Target, an (R)-specific enoyl-CoA hydratase from Pseudomonadota: MSDFHVKVGDGATFTKTVSESDVYLFAGITGDLAPNHVNKAYMEKSSYGKLMAHGALMVGYMSTASSKAIEHCRDADETPVSLGYDRLRFLKPVFLGDTVTVDYEITAIDKERRRSTADIKVTNQDGDLTAVGQHILKWVPNT

Starting binder, a 113-residue nanobody: QVQLQESGGGLVQAGGSLRLSCAASGNFRSINVIGWYRQAPGKEREFVAAISSKGITDYADSVKGRFTISRDNAKNTVYLQMNSLKPEDTAVYYCASKKYGYWGQGTQVTVSS

Folding the sequences together gives this model.
């Protein structure tokens, strides 16, 4: 009998500088044109002083890290699909030009329900925690 | 930034027991999952067991019920209690934070028949 496709301790990191194109494309694709993300003059009047990324863009980067963590499973007899994210929190603003690192690490396997659960942290270039959550993958049999 | 050192390996008769230790130095508290892996001569390294900072454990099917992983945060140490040892458990055993690529140097376990 083979073991499950992933093990507790499997994971990946993903590091990216958040560019204007990241934020403007995300705003355009989603329609979330809130001035926090697209109106520099508006934000210069705020206590933050500059444009910030959408909190939801960090979830997009979490999805990248999950794909990296499981890319060794291409030949598996099951399809991993995202079941959801639990306890997402956006703890600190991420600004244009910040470099974020996503740490994705599998912390639990449920072989009967065919699920893996991962803990996720997002940190900035200063080591500050900017977002957290858990990701649940469901491994769906191909037959 | 985390250094891992295994100890406790050795020669043991089949049916016997050994307890491996993995001492961590550096920023141990920043590491969520630590695991044990093993490599027999001519084979690929394989997963044995892992434990999260919350005490959630996972085991390879070949060792489940015989091996127990545990963690002592006060001593920055992870243990592998290996009971009912078999000749096929013979390998070099490594502790690791696989995600970060931190690996110990390994400790030899040899199980004689």
């Amino acid at each position: 009998m083979s073991d499950f496709h992933v093990k507790v301790g499997d994971g990946a990191t993903f590091t990216k500088t958040v560019s204007e194109s990241d934020v403007y494309l995300f705003a355009g694709i989603t329609g979330d044109l809130a001035p926090n993300h697209v109106n520099k003059a508006y934000m210069e009047k705020s206590s933050y002083g500059k444009l910030m990324a959408h909190g939801a863009l960090m979830v997009g980067y979490m999805s990248t890290a999950s794909s990296k963590a499981i890319e060794h499973c291409r030949d598996a007899d099951e399809t991993p699909v995202s079941l959801g994210y639990d306890r997402l929190r956006f703890l600190k603003p991420v600004f244009l030009g910040d470099t974020v690192t996503v740490d994705y690490e599998i912390t639990a396997i449920d072989k009967e329900r065919r699920r893996s659960t991962a803990d996720i942290k997002v940190t900035n270039q200063d080591g500050d925690l900017t977002a957290v959550g858990q990701h649940i993958l469901k491994w769906v049999p191909n037959t | 930034q985390v250094q891992l050192q295994e100890s406790g390996g050795g020669l043991v008769q089949a049916g016997g027991s050994l307890r491996l230790s993995c001492a961590a130095s550096g920023n141990f508290r920043s590491i969520n999952v630590i695991g044990w892996y093993r490599q027999a001569p001519g084979k690929e390294r394989e997963f044995v067991a892992a434990i999260s900072s919350k005490g959630i454990t996972d085991y390879a099917d070949s060792v489940k019920g015989r091996f127990t992983i545990s963690r002592d945060n006060a001593k920055n140490t992870v243990y592998l209690q290996m009971n009912s040892l078999k000749p096929e458990d013979t390998a070099v055993y490594y502790c690791a934070s696989k995600k970060y690529g931190y690996w110990g140097q390994g400790t030899q376990v040899t199980v004689s028949s």

The site of interest on the target is mostly β-strand, covering G9 to T13, D103 to I109, and D119, with loop residues S2, D3, K7, V8 and K111 alongside. It mixes small residues and a few hydrophobic ones with acidic and basic side chains. Nothing here draws on binding measurements: every structure and every effect is a prediction.

Residues are numbered sequentially along each chain, without an antibody numbering scheme. All mutations are in the nanobody, and each variant is built on the running best and compared with it. At first that is the starting design, which the modelling cannot place on the target with confidence.

Is predicted binding preserved in the D58V, K99N variant?

Result: No, it's reduced. The nanobody gives up a negative charge in CDR2 for a branched hydrocarbon, and a positive charge in CDR3 for a shorter, neutral amide. Neither design settles into a reliable pose, so the decline can't be traced to a contact. The starting design stays the running best.

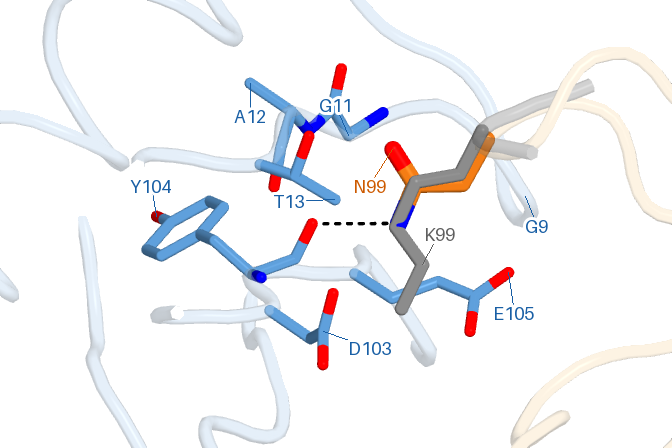
K99N near target G11, D103 and E105, with the old side chain in gray, the new one in orange and target residues in blue. Only one of the repeated predictions is pictured each time, with dashes for its possible hydrogen bonds; some don't hold up in repeat predictions, and the text doesn't count them.

Does modelled binding survive I56L and K98N intact?

Result: No, it weakens. Leucine keeps position 56 in CDR2 hydrophobic but moves the branch point away from the backbone, while asparagine removes the charge at 98 in CDR3. Losing a lysine could matter against a site with several acidic residues, though without a dependable pose that is a guess.

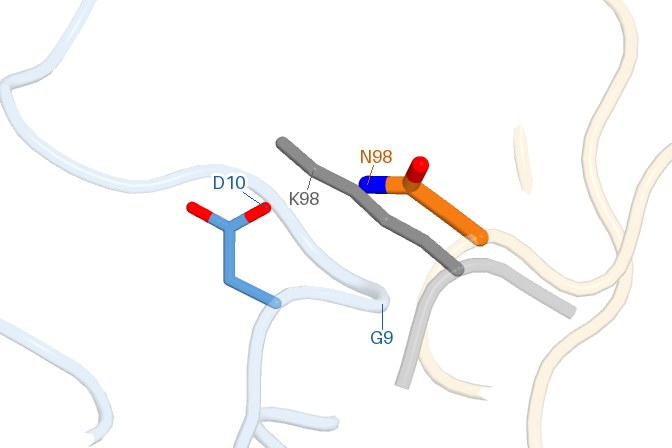
K98N with target G9 and D10.

What is the expected affinity change for the S30L, V33L variant?

Result: A decrease. Both mutations put more hydrocarbon into CDR1, one replacing a small hydroxyl side chain and the other lengthening a valine. Extra hydrophobic surface generally pays only when it has somewhere to fit, and no well-defined interface appears here.

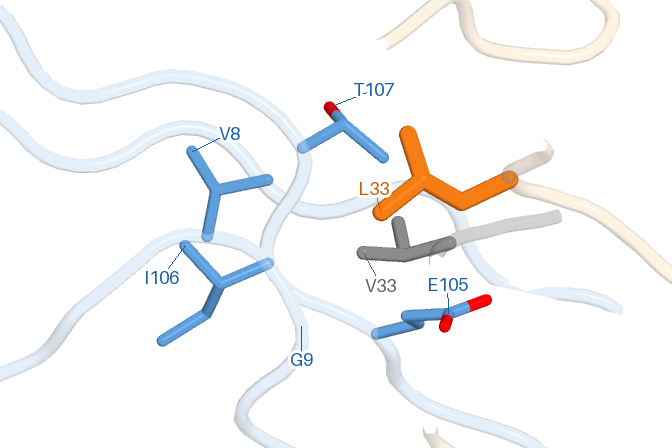
V33L with target V8, G9, E105 and T107.

Do V33L and K99H strengthen or weaken the predicted complex?

Result: They weaken it. The leucine in CDR1 now comes with a CDR3 histidine, a ring that can donate and accept hydrogen bonds but is usually uncharged. The nanobody's position remains uncertain, and the two effects can't be separated.

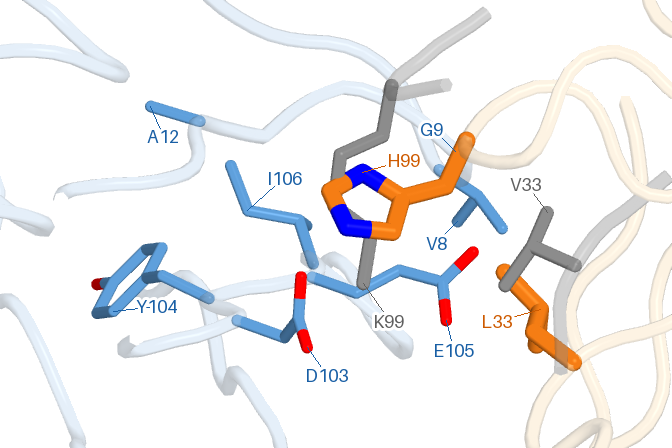
K99H and V33L with target V8, G9, D103 and E105.

Is computed binding preserved in the V33I, K54R variant?

Result: No, it drops. These are conservative mutations: isoleucine adds one carbon to the CDR1 valine, and arginine keeps the positive charge in CDR2. There is still no trustworthy pose to explain the difference.

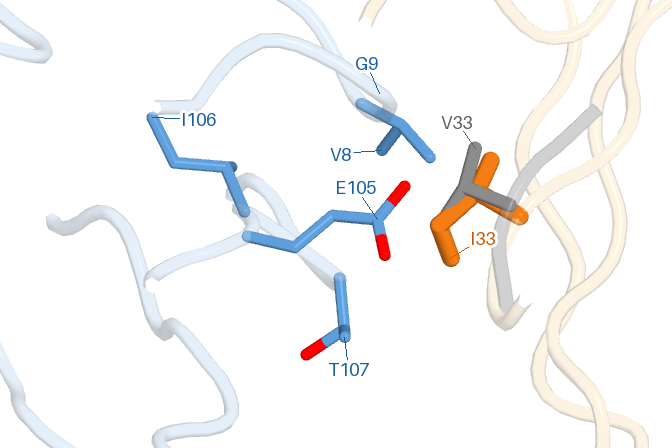
V33I with target V8, G9, E105 and T107.

Does predicted binding survive N32K and D58G intact?

Result: No, it weakens. Adding a lysine to CDR1 and removing an aspartate from CDR2 makes the nanobody more positive, and glycine also loosens the backbone. That shift in charge might seem to suit the target's acidic residues, but the pair yields no clear binding mode.

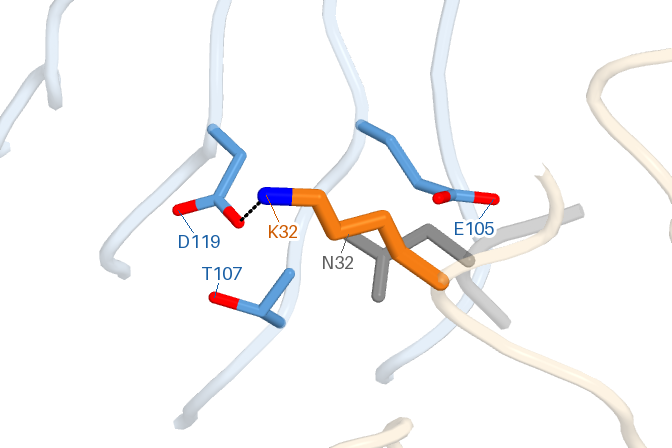
N32K with target E105, T107 and D119.

What is the expected affinity change for the A50L, Y100W variant?

Result: A decrease. Both side chains grow, from a methyl group to leucine in CDR2 and from a phenol to the larger indole in CDR3. The added bulk doesn't anchor the nanobody in the model, so there are no contacts to interpret.

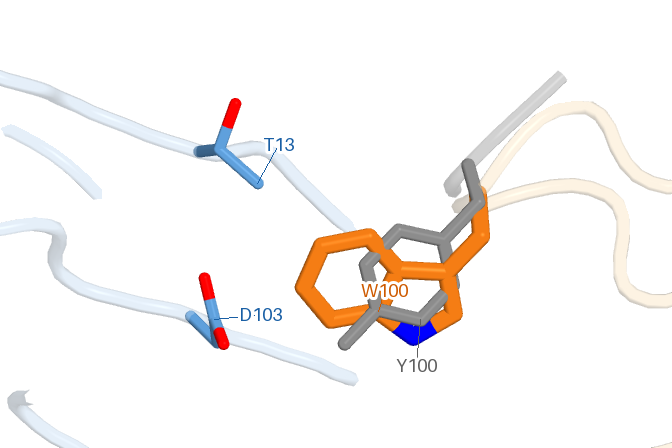
Y100W with target T13 and D103.

Do V33L and Y100N strengthen or weaken the modelled complex?

Result: They weaken it. This time the CDR3 tyrosine shrinks to a small polar amide, and the pose is again unresolved. Leucine at 33 has now lost ground with three different partners, which casts suspicion on it without isolating it.

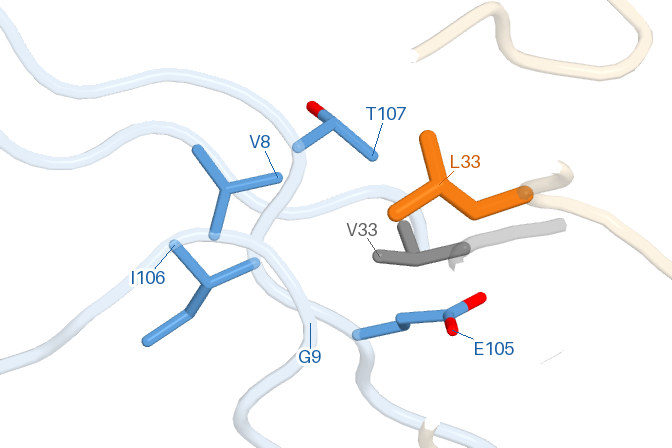
V33L with target V8, E105, I106 and T107.

Is predicted binding preserved in the N32A, V33T variant?

Result: No, it's reduced. In CDR1, alanine removes an amide, and threonine keeps valine's shape while trading a methyl for a hydroxyl. With no reliable pose on either side, the cause is unclear. The running best is still the starting design.

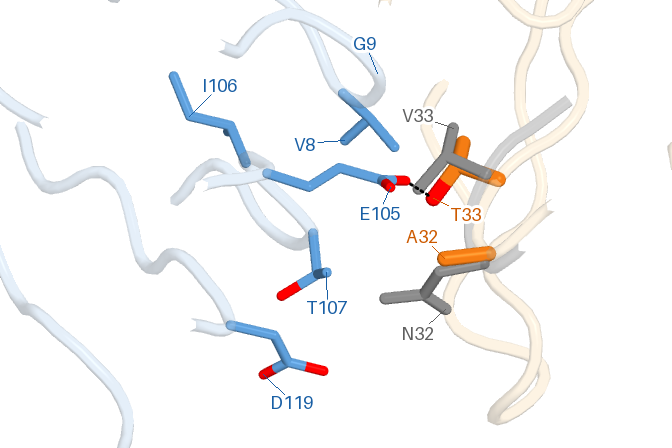
V33T and N32A with target V8, E105, T107 and D119.

Does modelled binding survive S52T intact?

Result: Yes, and it improves greatly. The nanobody now takes up a confident pose, in which the new CDR2 threonine rests against target T107. Threonine keeps serine's hydroxyl and adds a methyl group, which plausibly supplies a snug contact on the strand and may also steady CDR2. One small contact may not explain the whole gain, but this mutation was made alone, so the credit is its own. S52T is carried forward.

The pose also lets us read other positions. Nanobody V33 lies against target V8, G9 and E105, while nanobody A50 and D58 both meet target V8. In CDR3, K98 forms a salt bridge with target D10.

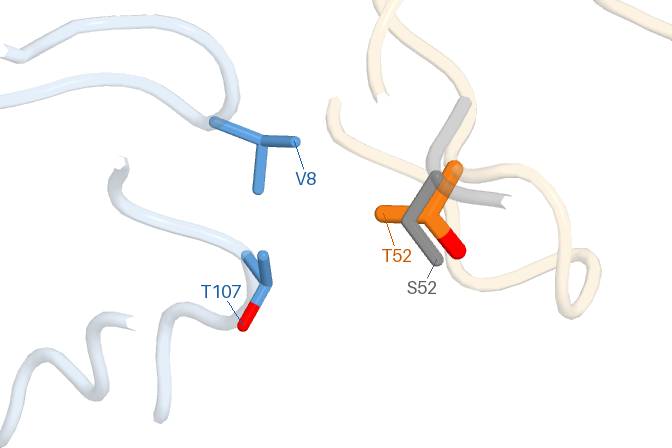
S52T with target V8 and T107.

What is the expected affinity change for the K99H, Y100K variant?

Result: An increase. In CDR3, K99 lay against target G11 and E105. Histidine keeps those contacts, reaches target D103 too, and hydrogen-bonds to both acidic residues. Next door, Y100 only grazed target D103, whereas K100 forms a salt bridge with it.

In effect, the positive charge moves one position along and finds a partner, while the histidine adds polar contacts. Either could account for the gain. K99H lost ground earlier, but that was alongside V33L and without T52. Both mutations join the running best.

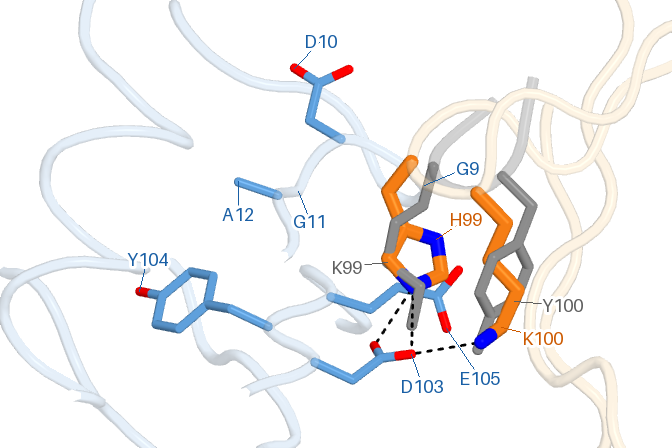
K99H and Y100K with target G11, D103 and E105.

Do A50V and D58Q strengthen or weaken the predicted complex?

Result: They weaken it sharply. The local contacts in CDR2 look much the same: V50 touches target V8 as alanine did, and Q58 retains aspartate's packing on that residue and its hydrogen bond to the V8 backbone. Farther away, nanobody H99 stops packing against target D103.

These contacts don't explain so large a drop. Two bigger side chains around target V8 may nudge the nanobody out of position, or the lost negative charge may matter. Neither mutation is kept.

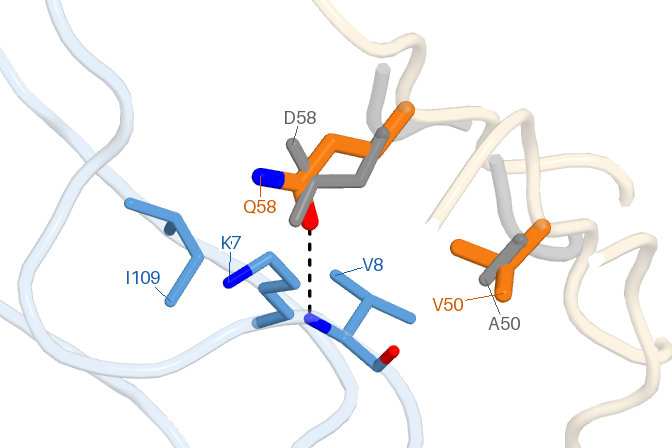
D58Q and A50V with target K7, V8 and I109.

Is computed binding preserved in the H99R variant?

Result: No, it's reduced. Arginine reaches more of the target than histidine did, adding contact with G9 and A12, hydrogen bonds to T13 and the backbones of A12 and Y104, and a salt bridge with D103. Nanobody I56 also comes to rest on target A108.

But the histidine's hydrogen bond to target E105 disappears, and nanobody K100 loses its salt bridge with target D103. A reasonable reading is that arginine competes with its neighbor for the same carboxylate, and that the new polar contacts don't repay the cost of burying a large charged group. The running best keeps H99.

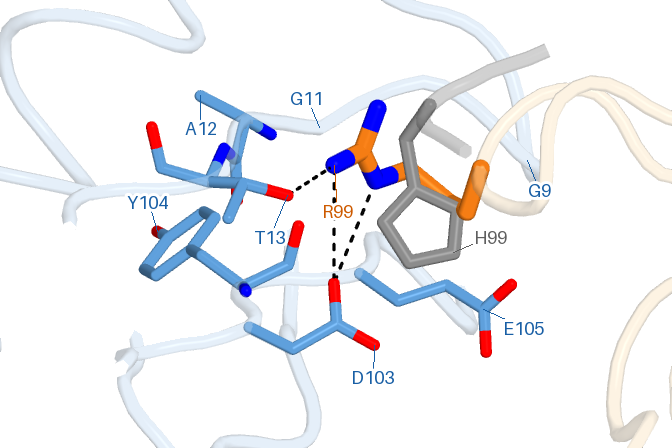
H99R with target A12, T13, D103, Y104 and E105.

Does predicted binding survive K98G and H99I intact?

Result: No, it weakens substantially. Glycine removes the CDR3 salt bridge to target D10 and makes only glancing contact with target G9 and E105. Isoleucine still covers target G11, D103 and E105, but in place of histidine's hydrogen bonds it has a backbone hydrogen bond to E105.

The missing salt bridge is a likely cause, perhaps compounded by a floppier loop. Since the mutations came together, isoleucine's share is unknown. Both are dropped.

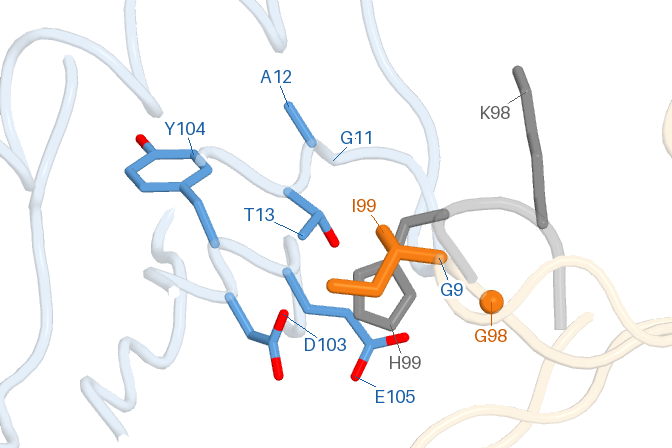
H99I and K98G with target G9, G11, D103 and E105.

What is the expected affinity change for the V33F variant?

Result: A large decrease. The CDR1 valine sat against target V8, G9 and E105, and with phenylalanine there the nanobody no longer has a well-defined pose. Glycine has no side chain, so a residue facing target G9 can lie very close to the strand. A rigid aromatic ring probably can't fit in that space. V33 stays.

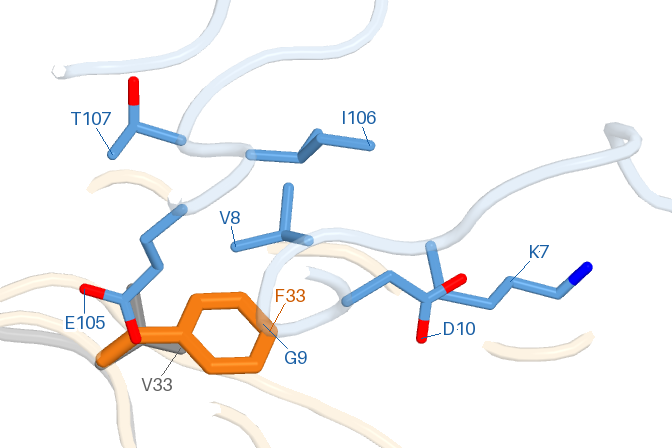
V33F laid onto the earlier design's pose, with target V8, G9, E105 and T107.

Do V33T and K100F strengthen or weaken the modelled complex?

Result: They weaken it severely. Again the pose becomes uncertain. Threonine puts a hydroxyl where valine offered a methyl to the patch around target V8 and G9, and phenylalanine can't reproduce the salt bridge from K100 to target D103. Either loss could be responsible, and the running best is unchanged.

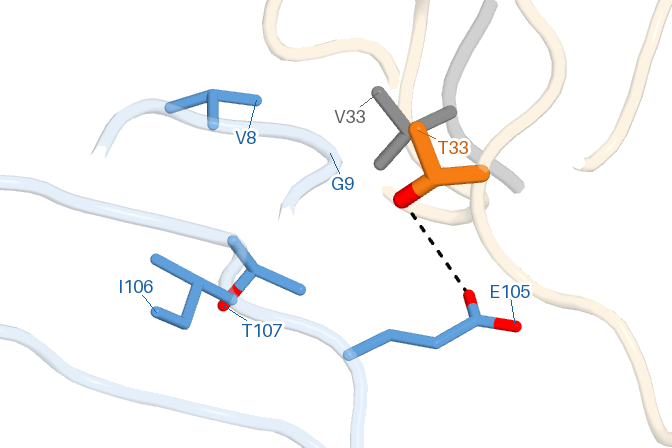
V33T with target V8, G9 and E105.

Is predicted binding preserved in the I56T, H99L variant?

Result: Preserved and improved. In CDR2, I56 only brushed target T107, while the smaller threonine settles against target A108. In CDR3, leucine gives up histidine's hydrogen bonds to target D103 and E105, but still lies against them and G11, and extends to target A12. The neighboring K100 keeps its salt bridge.

Those hydrogen bonds are evidently dispensable in this combination. Glycine, alanine and the carbon stems of acidic side chains can offer a shallow nonpolar surface, which may suit leucine. The gain can't be divided between the two mutations, and both are kept.

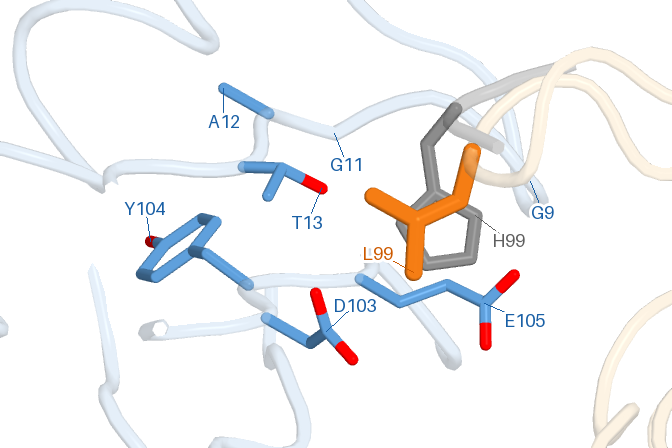
H99L with target G11, A12, D103 and E105.

This variant is the best overall. It differs from the start by S52T, I56T, K99L and Y100K, has a confidently modelled interface, and is predicted to bind far better.

Final sequence: QVQLQESGGGLVQAGGSLRLSCAASGNFRSINVIGWYRQAPGKEREFVAAITSKGTTDYADSVKGRFTISRDNAKNTVYLQMNSLKPEDTAVYYCASKLKGYWGQGTQVTVSS

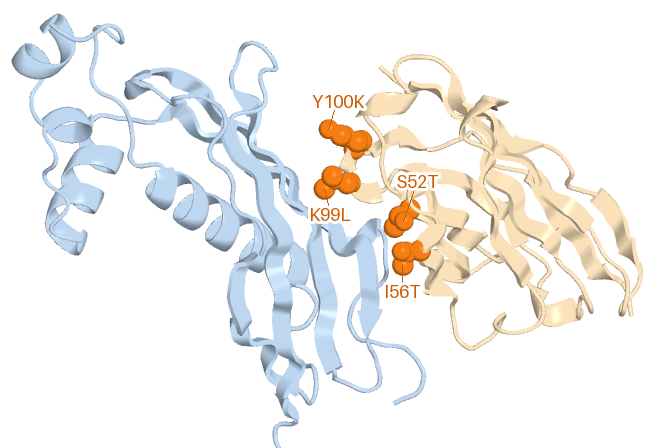
The final complex, with the target in pale blue, the nanobody in pale orange and side chains that differ from the start as orange spheres.

For this target, the predictions favor compact side chains lying close against the strands. The clearest case is threonine at nanobody position 52, against target T107. Valine suits 33, facing target V8, G9 and E105, where no replacement appeared in an improved variant. Around target V8, the favored pair is a small alanine at 50 and an aspartate at 58 that hydrogen-bonds to the backbone. Threonine at 56, meeting target A108, is supported jointly with leucine at 99.

In CDR3, the predictions favor an uncharged residue between two lysines: K98 pairs with target D10, K100 pairs with target D103, and L99 covers the surface around target G11 and A12. The framework takes part too, although these positions were never varied. Nanobody F47 rests on target K7, and nanobody D61 meets target S2 and D3 and forms a salt bridge with target K111, despite the like charge of D3 nearby.

The models argue most directly against an aromatic ring at 33 and an arginine at 99. On the weaker evidence of paired mutations, they also discourage enlarging 50 and 58 together or giving up the lysine at 98 or 100.